The site on this STAS domain protein, from a mine drainage metagenome, posed a problem of mixed chemistry. Its largely helical surface set leucine, methionine and tryptophan side chains among aspartates, arginines and small hydroxyl groups, so a binder had to cover nonpolar patches without stranding the polar groups beside them.

Target sequence: MDYEIIVDQDSVGTLRCQGRLTLPASGGFATVSDQMKATGCRTWIVDLSGVDFIDSAGMWTLLMMRDVVMQMNGRLTLSGAAGQVAKALRLTRFDDLIGVEP

Starting nanobody: QVQLQESGGGLVQPGGSLRLSCAASGSLSRINITGWYRQTPGNQRELVATILNTGITFYADSLKGRFTISRENAENTVYLQMNSLKPEDTAIYYCKYTAFPRDRPSVDYWGQGTQVTVSS

The predicted pose of the binder on its target:
């Protein structure tokens, strides 16, 4: 998984993801977690607009990001999902655990 | 609490097949991921395959389509069908269940392990 972290002036973190959310693309989660914590942000958006495929390993990664943000007493939402990714999120009812925005 | 009951391991000749089962019981979460891992002596547990509660799957590249993970929702049971077994598949196979509760971080549960031995 290719990604970048963007912090805005309201201390909102955005994790912008690109490509396929599968293993080994998600194998660097410890690094992502450390980078998120280092920003000090408690409000996070995971931008999935650049993601064209997700499997169970990718969905696990999104759920682990939720865990990290929860441990910081923060909030994480997903945005920009389309196609197969949007369908996968809907079928699992990720909105029960993680906010999903259009 | 989640309890896992693994079964289906054993001794098999090269080229043979086995089907592992992992039955989950207790306080199950609606969103969960179940996976099979394997471990040889002196090594870390290696991911084999995972399946989400909806049936979406992932397989480690090293298995090259010889193994199939599936689930039976009515019985909360996840299966690993292992075909064309090779001596290098010999390991202890562990089921892991990751629960995602609504109000707290995820929790991992591990089975006791089941031995798979492929005679050389």
């Amino acid at each position: 998984m290719d990604y970048e972290i963007i912090v805005d002036q309201d201390s909102v973190g955005t994790l912008r993801c690109q490509g396929r959310l599968t293993l080994p693309a998600s194998g660097g989660f410890a690094t992502v977690s450390d980078q998120m914590k280092a920003t000090g942000c408690r409000t996070w958006i995971v931008d999935l607009s650049g993601v064209d495929f997700i499997d169970s390993a990718g969905m696990w990664t999104l759920l682990m990001m939720r865990d990290v943000v929860m441990q910081m007493n923060g909030r994480l939402t997903l945005s920009g999902a389309a196609g197969q990714v949007a369908k996968a999120l809907r079928l699992t009812r990720f909105d029960d655990l993680i906010g999903v925005e259009p | 609490q989640v309890q896992l009951q693994e079964s289906g391991g054993g001794l098999v000749q090269p080229g043979g097949s086995l089907r592992l089962s992992c039955a989950a019981s207790g306080s199950l979460s609606r969103i969960n991921i179940t996976g099979w891992y394997r471990q040889t002596p002196g090594n870390q547990r290696e991911l084999v395959a995972t399946i989400l509660n909806t049936g979406i799957t992932f397989y480690a590249d090293s298995l090259k389509g010889r193994f199939t993970i599936s689930r039976e929702n009515a019985e909360n049971t996840v299966y690993l069908q292992m075909n064309s077994l090779k001596p290098e598949d010999t390991a202890i196979y562990y089921c892991k269940y990751t629960a995602f509760p609504r109000d707290r971080p995820s929790v991992d549960y591990w089975g006791q392990g089941t031995q798979v031995t492929v005679s050389s």

Residues are numbered sequentially along each chain, not by an antibody convention. All structures and effects on binding came from structure prediction and are presumably reasonable estimates, but none was measured.

At the start, the nanobody's CDR1 loop lay against target Trp60, Arg93, Asp96 and Leu97, CDR2 stretched from target Asp55 to Thr92, and CDR3 followed the target helix from Leu63 to Asp67. Each mutant was built on, and compared with, the best nanobody so far, called the reference.

## Positions 57 and 58

The predicted outcome for isoleucine in place of Thr57 with serine in place of Phe58 was a large gain over the starting design. In CDR2, Phe58 had rested on target Leu23, Asp55 and Ala57. Serine gave up Leu23 but hydrogen-bonded to Asp55, keeping the backbone bond to target Ser56. A hydroxyl plausibly suited that carboxylate better than a ring did, although the changes were not separated here. Position 57 only grazed the target in either form. This mutant became the reference.

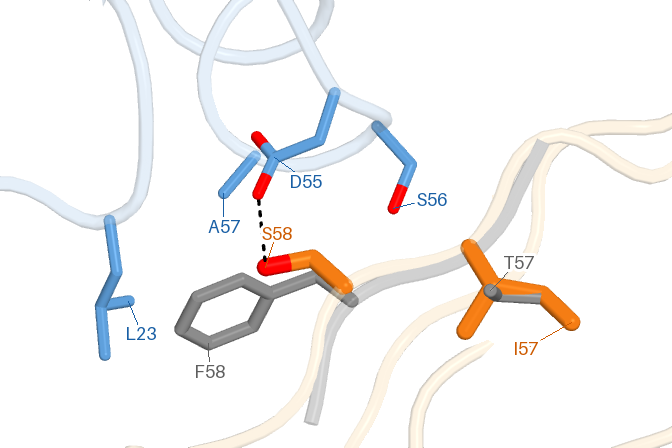
Serine in place of Phe58 and isoleucine in place of Thr57 near target Leu23, Asp55, Ser56 and Ala57, with old side chains gray, new ones orange and target residues blue. Only one of the repeated predictions is pictured each time, with dashes for its possible hydrogen bonds; the description keeps to bonds found in a majority of the models.

## Position 100

The modeled complex suggested that tryptophan in place of Phe100 left binding essentially unchanged. This CDR3 residue already lay on target Leu63, Met64 and Leu97. The larger indole also reached target Trp60 and hydrogen-bonded to the Leu63 backbone, but these additions brought no evident benefit, and the reference stood.

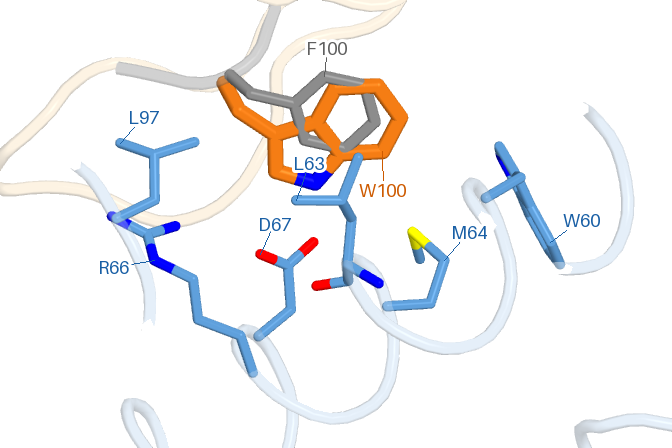
Tryptophan in place of Phe100 among target Trp60, Leu63, Met64 and Leu97.

## Position 51

Valine in place of Ile51 was predicted to leave the interaction with the target much as it was. Both CDR2 side chains merely brushed target Ser56, so the missing methyl group probably had little to do at the interface. The change was not kept.

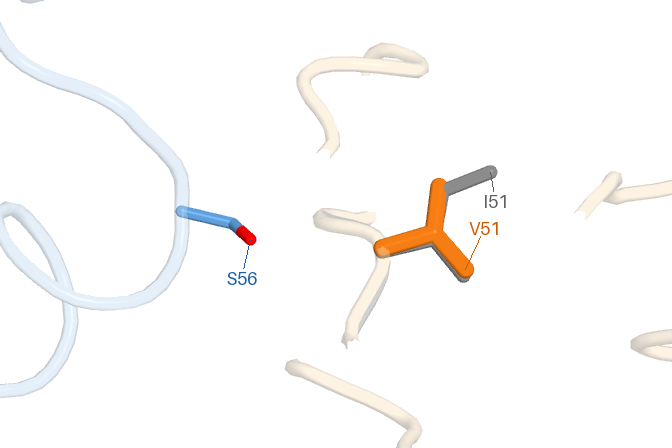
Valine in place of Ile51 near target Ser56.

## Position 58

With leucine in place of Ser58, the computed interaction lost much of its strength against the reference. Leucine could not hydrogen-bond to target Asp55, and the nanobody's Thr50 also lost its bonds to target Ser56, while its Ile56 left target Ala88. As with phenylalanine, a bulky nonpolar group seemed ill suited to this polar spot. Serine stayed.

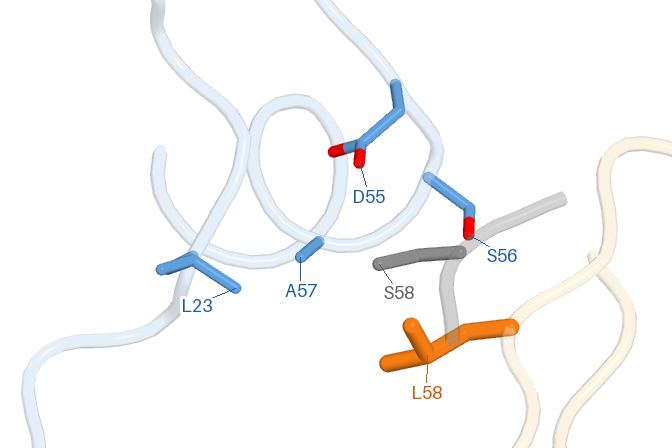
Leucine in place of Ser58 beside target Asp55, Ser56 and Ala57.

## Positions 57 and 105

In the models, the mutant with threonine in place of Ile57 and glycine in place of Pro105 bound about as favorably as the reference, and was not adopted. Thr57 made a backbone-to-backbone hydrogen bond with target Ser56, while glycine, in CDR3, largely gave up the proline's packing on target Asp67. Either both effects were small or they cancelled.

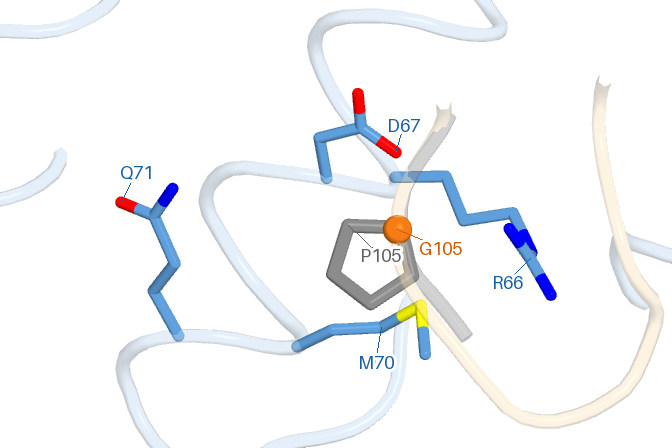
Glycine in place of Pro105 near target Asp67 and Met70.

## Positions 56 and 100

For aspartate in place of Ile56 with asparagine in place of Phe100, the predicted result was a large loss. No reliable binding arrangement emerged, and the mutant was dropped. Ile56 had covered target Asp55, Ser56 and Ala88, and Phe100 the target's nonpolar patch around Leu63. Removing two hydrophobic anchors, and bringing a negative charge near Asp55, offered likely but inseparable explanations.

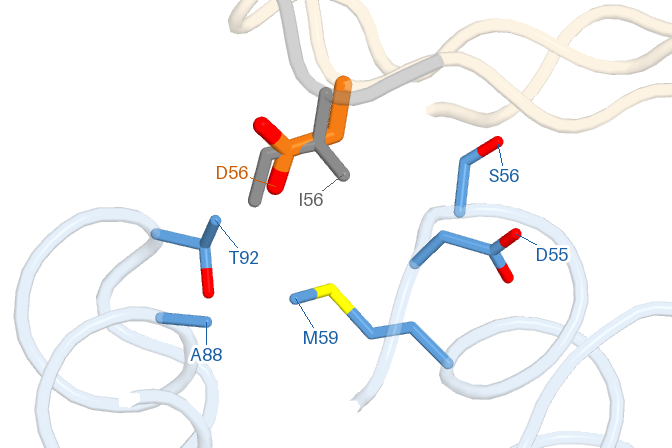
Aspartate in place of Ile56 with target Asp55, Ser56 and Ala88.

## Position 52

Modeling suggested that isoleucine in place of Leu52 tightened binding. Both isomers packed against target Met59 and Thr92, so the contacts did not explain the gain. Branching nearer the backbone may have improved the fit or steadied CDR2. This mutant became the reference.

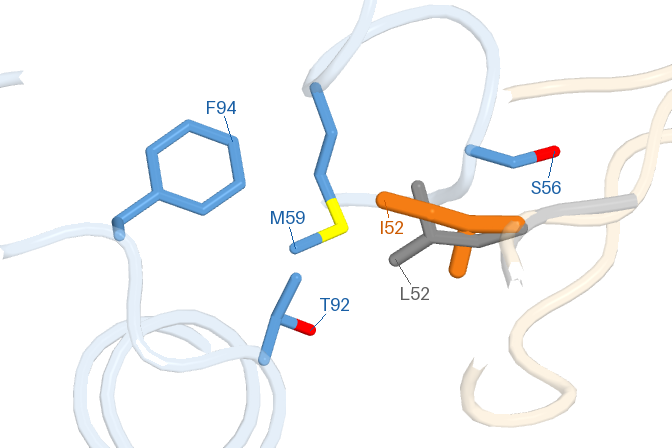
Isoleucine in place of Leu52 against target Met59 and Thr92.

## Positions 31 and 99

Phenylalanine in place of Ile31 with glycine in place of Ala99 was predicted to weaken the interaction greatly. In CDR1, Ile31 had touched target Leu97, and the ring added Leu63, Thr92 and Phe94, but the nanobody's Ile52 lost its hold on target Thr92. Position 99 made no lasting contact in either form. The ring may have crowded CDR2, or glycine may have loosened CDR3. Neither was kept.

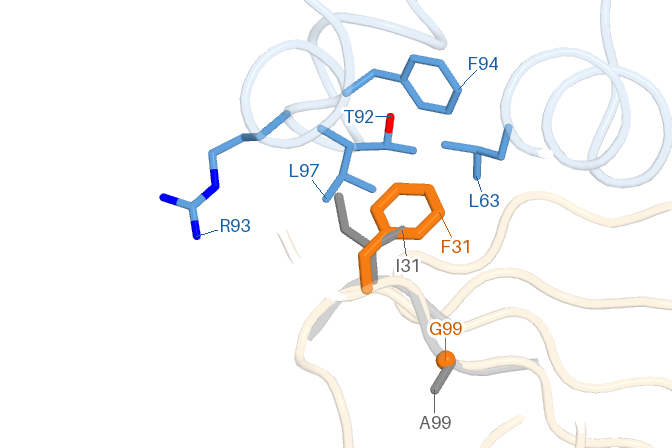
Phenylalanine in place of Ile31 and glycine in place of Ala99, with target Leu63, Thr92, Phe94 and Leu97.

## Positions 54 and 103

The modeled interaction with valine in place of Thr54 and asparagine in place of Asp103 was far weaker than that of the reference. Valine, similar in shape to threonine, still packed on target Thr92 but could not hydrogen-bond to it. Position 103 stayed at the fringe, near target Met70 and Arg66, and lost its charge. Either change could have been responsible, and both were discarded.

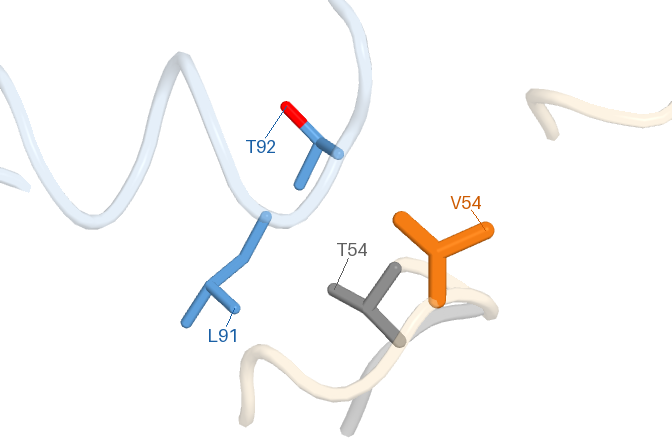
Valine in place of Thr54 beside target Leu91 and Thr92.

## Positions 100 and 105

In the predicted complex, the mutant with tryptophan in place of Phe100 and tyrosine in place of Pro105 bound more favorably than the reference, and replaced it. Tryptophan again reached target Trp60 and the Leu63 backbone. Tyrosine extended the proline's contact with target Asp67 along the helix to Met70 and Gln71. Since tryptophan alone had been neutral earlier, the tyrosine's broad ring was the likelier contributor, though the two may have cooperated.

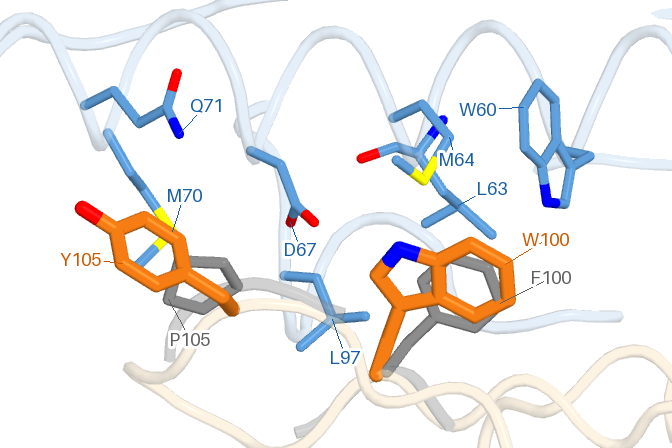
Tryptophan in place of Phe100 and tyrosine in place of Pro105 along target Trp60, Leu63, Met64, Asp67, Met70 and Gln71.

## Positions 50 and 54

The computed outcome for isoleucine in place of Thr50 with tyrosine in place of Thr54 was a large loss. These threonines had hydrogen-bonded to target Ser56 and Thr92, respectively. Isoleucine lacked a hydroxyl and tyrosine carried its own much farther out, so both side-chain bonds were probably forfeited. The mutant could not be placed with confidence and was set aside.

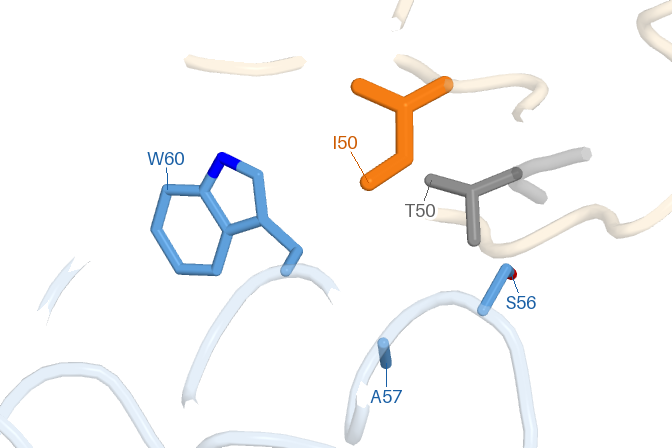
Isoleucine in place of Thr50 with target Ser56, Ala57 and Trp60.

## Positions 30 and 33

The model suggested that lysine in place of Arg30 with serine in place of Ile33 loosened binding severely. Arg30 had formed a salt bridge with target Asp96 and lain against Arg93, while Ile33 had packed on target Trp60. Lysine kept the charge without the flat guanidinium group, and serine offered little nonpolar surface. With no dependable pose, the cause remained uncertain, and the reference stood.

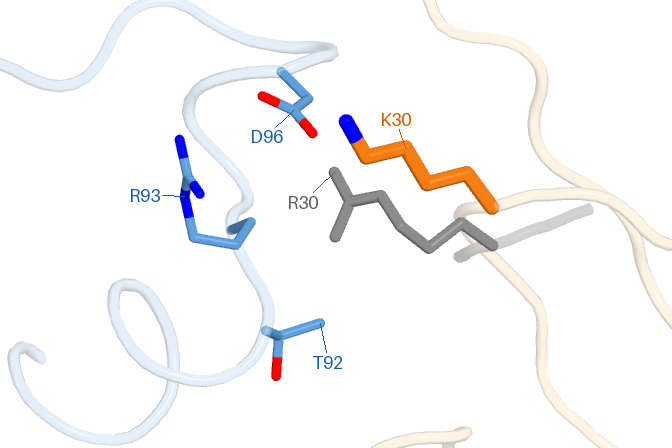
Lysine in place of Arg30, laid onto the earlier design's pose, near target Arg93 and Asp96.

## Positions 31 and 56

Phenylalanine in place of Ile31 with leucine in place of Ile56 was expected to weaken the interaction sharply. The ring again reached target Leu63 and Phe94, but leucine only skimmed target Ser56, Met59 and Ala88, where isoleucine had packed. The nanobody's Thr54 also lost its hydrogen bond to target Thr92. Both Phe31 mutants thus disturbed CDR2 at that target residue, hinting at crowding, though neither isolated the ring. The isoleucines stayed.

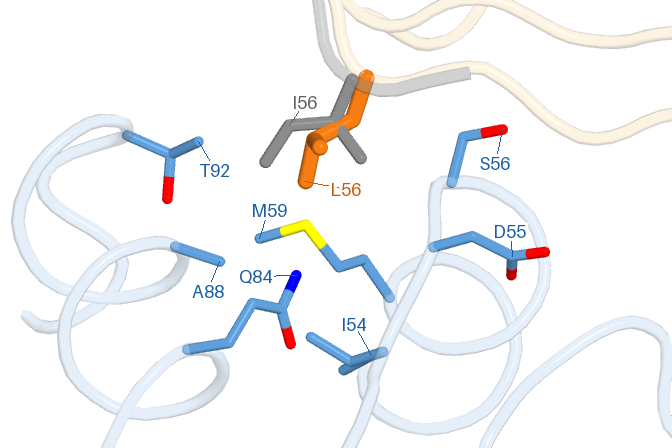
Leucine in place of Ile56 near target Asp55, Ser56, Met59 and Ala88.

## Positions 53 and 102

With tryptophan in place of Asn53 and serine in place of Arg102, the predicted interaction lost a great deal of strength. Asn53 had only grazed target Thr92, whereas Arg102 had hydrogen-bonded to the backbone of target Asp96. Serine was probably too short for that bond, and the indole may not have fitted, but no trustworthy pose was available to decide. Neither change was retained.

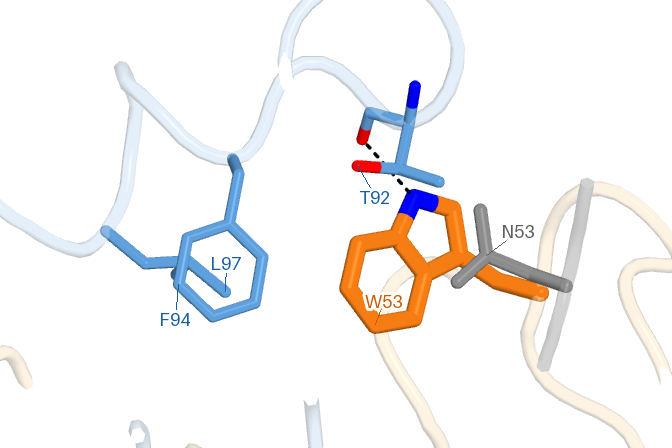
Tryptophan in place of Asn53 with target Thr92, Phe94 and Leu97.

## Positions 52 and 106

In the models, the mutant with proline in place of Ile52 and glycine in place of Ser106 bound far less favorably than the reference. It found no convincing orientation and was dropped. Proline may have distorted the CDR2 strand that had met target Met59 and Thr92, while glycine removed the hydroxyl that had bonded to target Asp67.

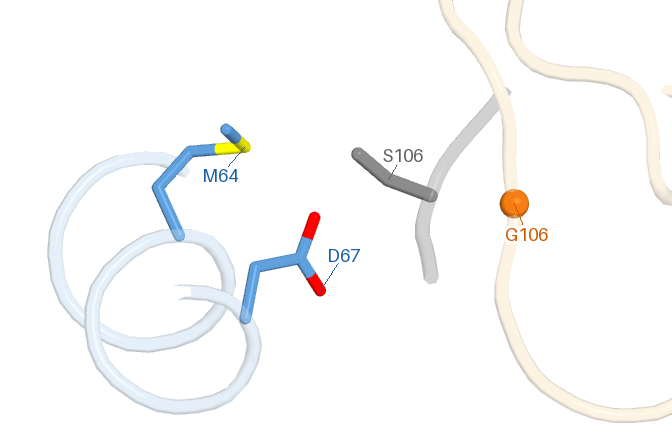
Glycine in place of Ser106, laid onto the earlier design's pose, near target Met64 and Asp67.

## Positions 103 and 105

For alanine in place of Asp103 with glycine in place of Tyr105, the prediction was a large loss. Glycine surrendered the tyrosine's packing on target Asp67, Met70 and Gln71, and alanine remained peripheral. Glycine had been tolerated in place of proline, however, so the missing ring may not have been the whole cause. Both mutants lacking Asp103 fared badly, and its charge may have mattered. The reference was retained.

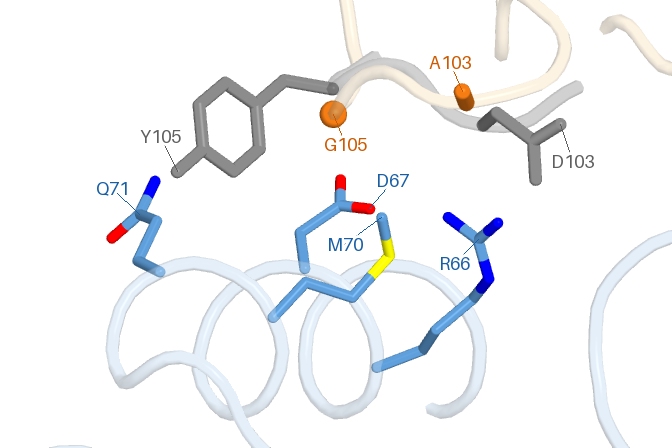
Glycine in place of Tyr105 and alanine in place of Asp103 near target Arg66, Asp67, Met70 and Gln71.

## Position 106

The modeled complex indicated that histidine in place of Ser106 loosened binding considerably. Histidine preserved the hydrogen bonds to target Asp67 and added packing on Met64. Across the interface, however, the nanobody's Thr54 left target Thr92 and its Ser58 left target Ala57. The larger side chain may have tilted the nanobody at the expense of CDR2. Serine stayed.

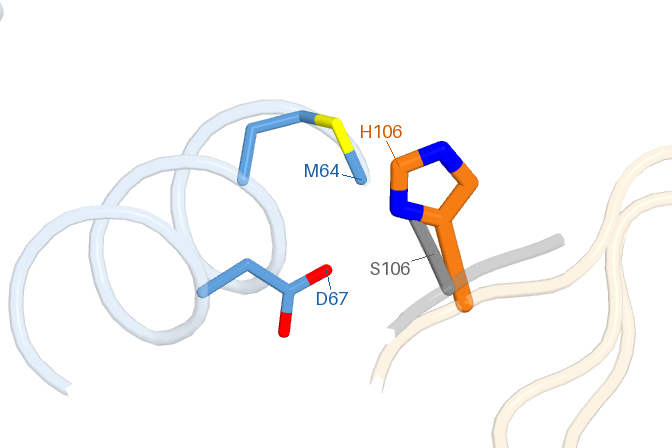
Histidine in place of Ser106 against target Met64 and Asp67.

## Positions 54 and 98

Proline in place of Thr54 with asparagine in place of Thr98 was predicted to weaken the interaction greatly. Thr98 had made only glancing contact with target Trp60, whereas Thr54 had packed on target Leu91 and hydrogen-bonded to Thr92. Proline removed that hydroxyl and may have bent the loop, but the modeled arrangement was too uncertain to show this. The mutant was discarded.

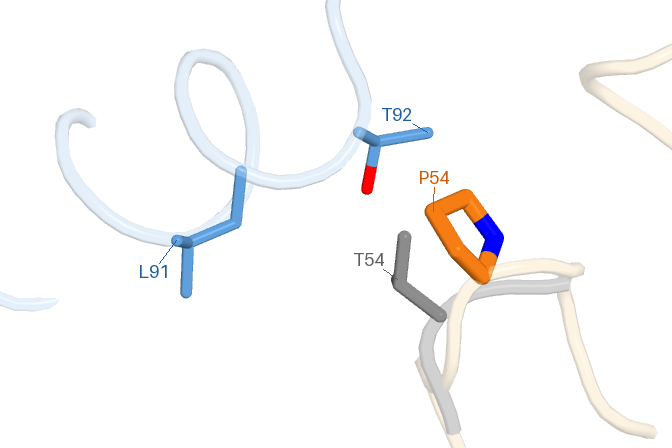
Proline in place of Thr54, laid onto the earlier design's pose, beside target Leu91 and Thr92.

## Position 57

With threonine in place of Ile57, the computed interaction kept about the strength of the reference, which remained in place. The backbone bond to target Ser56 reappeared, while the nanobody's Arg102 lost its bond to target Asp96. Such indifference at position 57 suggested that Ser58 had supplied most of the first mutant's gain.

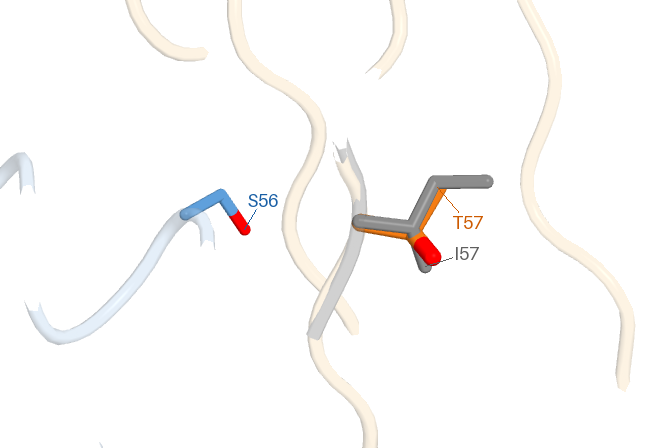
Threonine in place of Ile57 near target Ser56.

## The design and its site

The best design carried Ile52, Ile57, Ser58, Trp100 and Tyr105 as its changes. It had a confidently modeled interface and was predicted to bind far better than the starting nanobody.

Final nanobody: QVQLQESGGGLVQPGGSLRLSCAASGSLSRINITGWYRQTPGNQRELVATIINTGIISYADSLKGRFTISRENAENTVYLQMNSLKPEDTAIYYCKYTAWPRDRYSVDYWGQGTQVTVSS

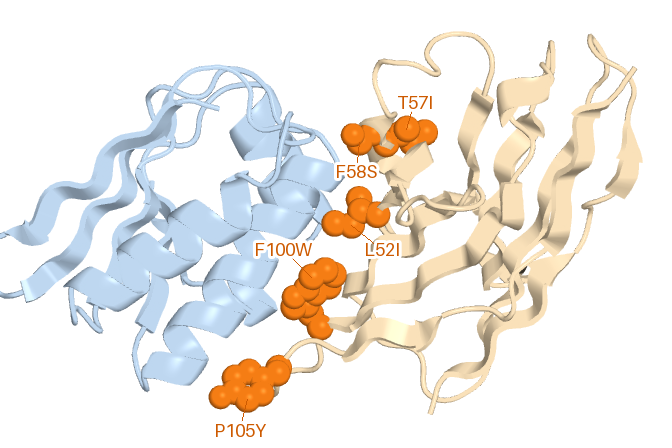
The whole final complex, with the target pale blue, the nanobody pale orange and side chains that differ from the start as orange spheres.

The predictions favored small hydroxyl side chains opposite the target's polar groups: nanobody Ser58 at target Asp55 and Ser106 at target Asp67 and, on less direct evidence, Thr50 at target Ser56 and Thr54 at target Thr92. Between these, they favored isoleucine at nanobody positions 52 and 56, against target Met59, Thr92 and Ala88. In CDR3, either phenylalanine or tryptophan at 100 suited the target's Leu63 and Met64, and tyrosine at 105 appeared to suit its Met70 and Gln71. Nanobody Arg30, Ile31, Ile33, Arg102 and Asp103 seemed worth keeping, although each was changed only in pairs, while positions 51 and 57 tolerated the conservative alternatives tried.

The models disfavored leucine at 58 and histidine at 106, along with mutants that put proline into CDR2, phenylalanine at 31, or polar groups in place of the hydrophobic anchors. Added contacts were not enough in themselves, and the predictions favored extra bulk only where the existing hold of CDR2 on target Ser56 and Thr92 survived.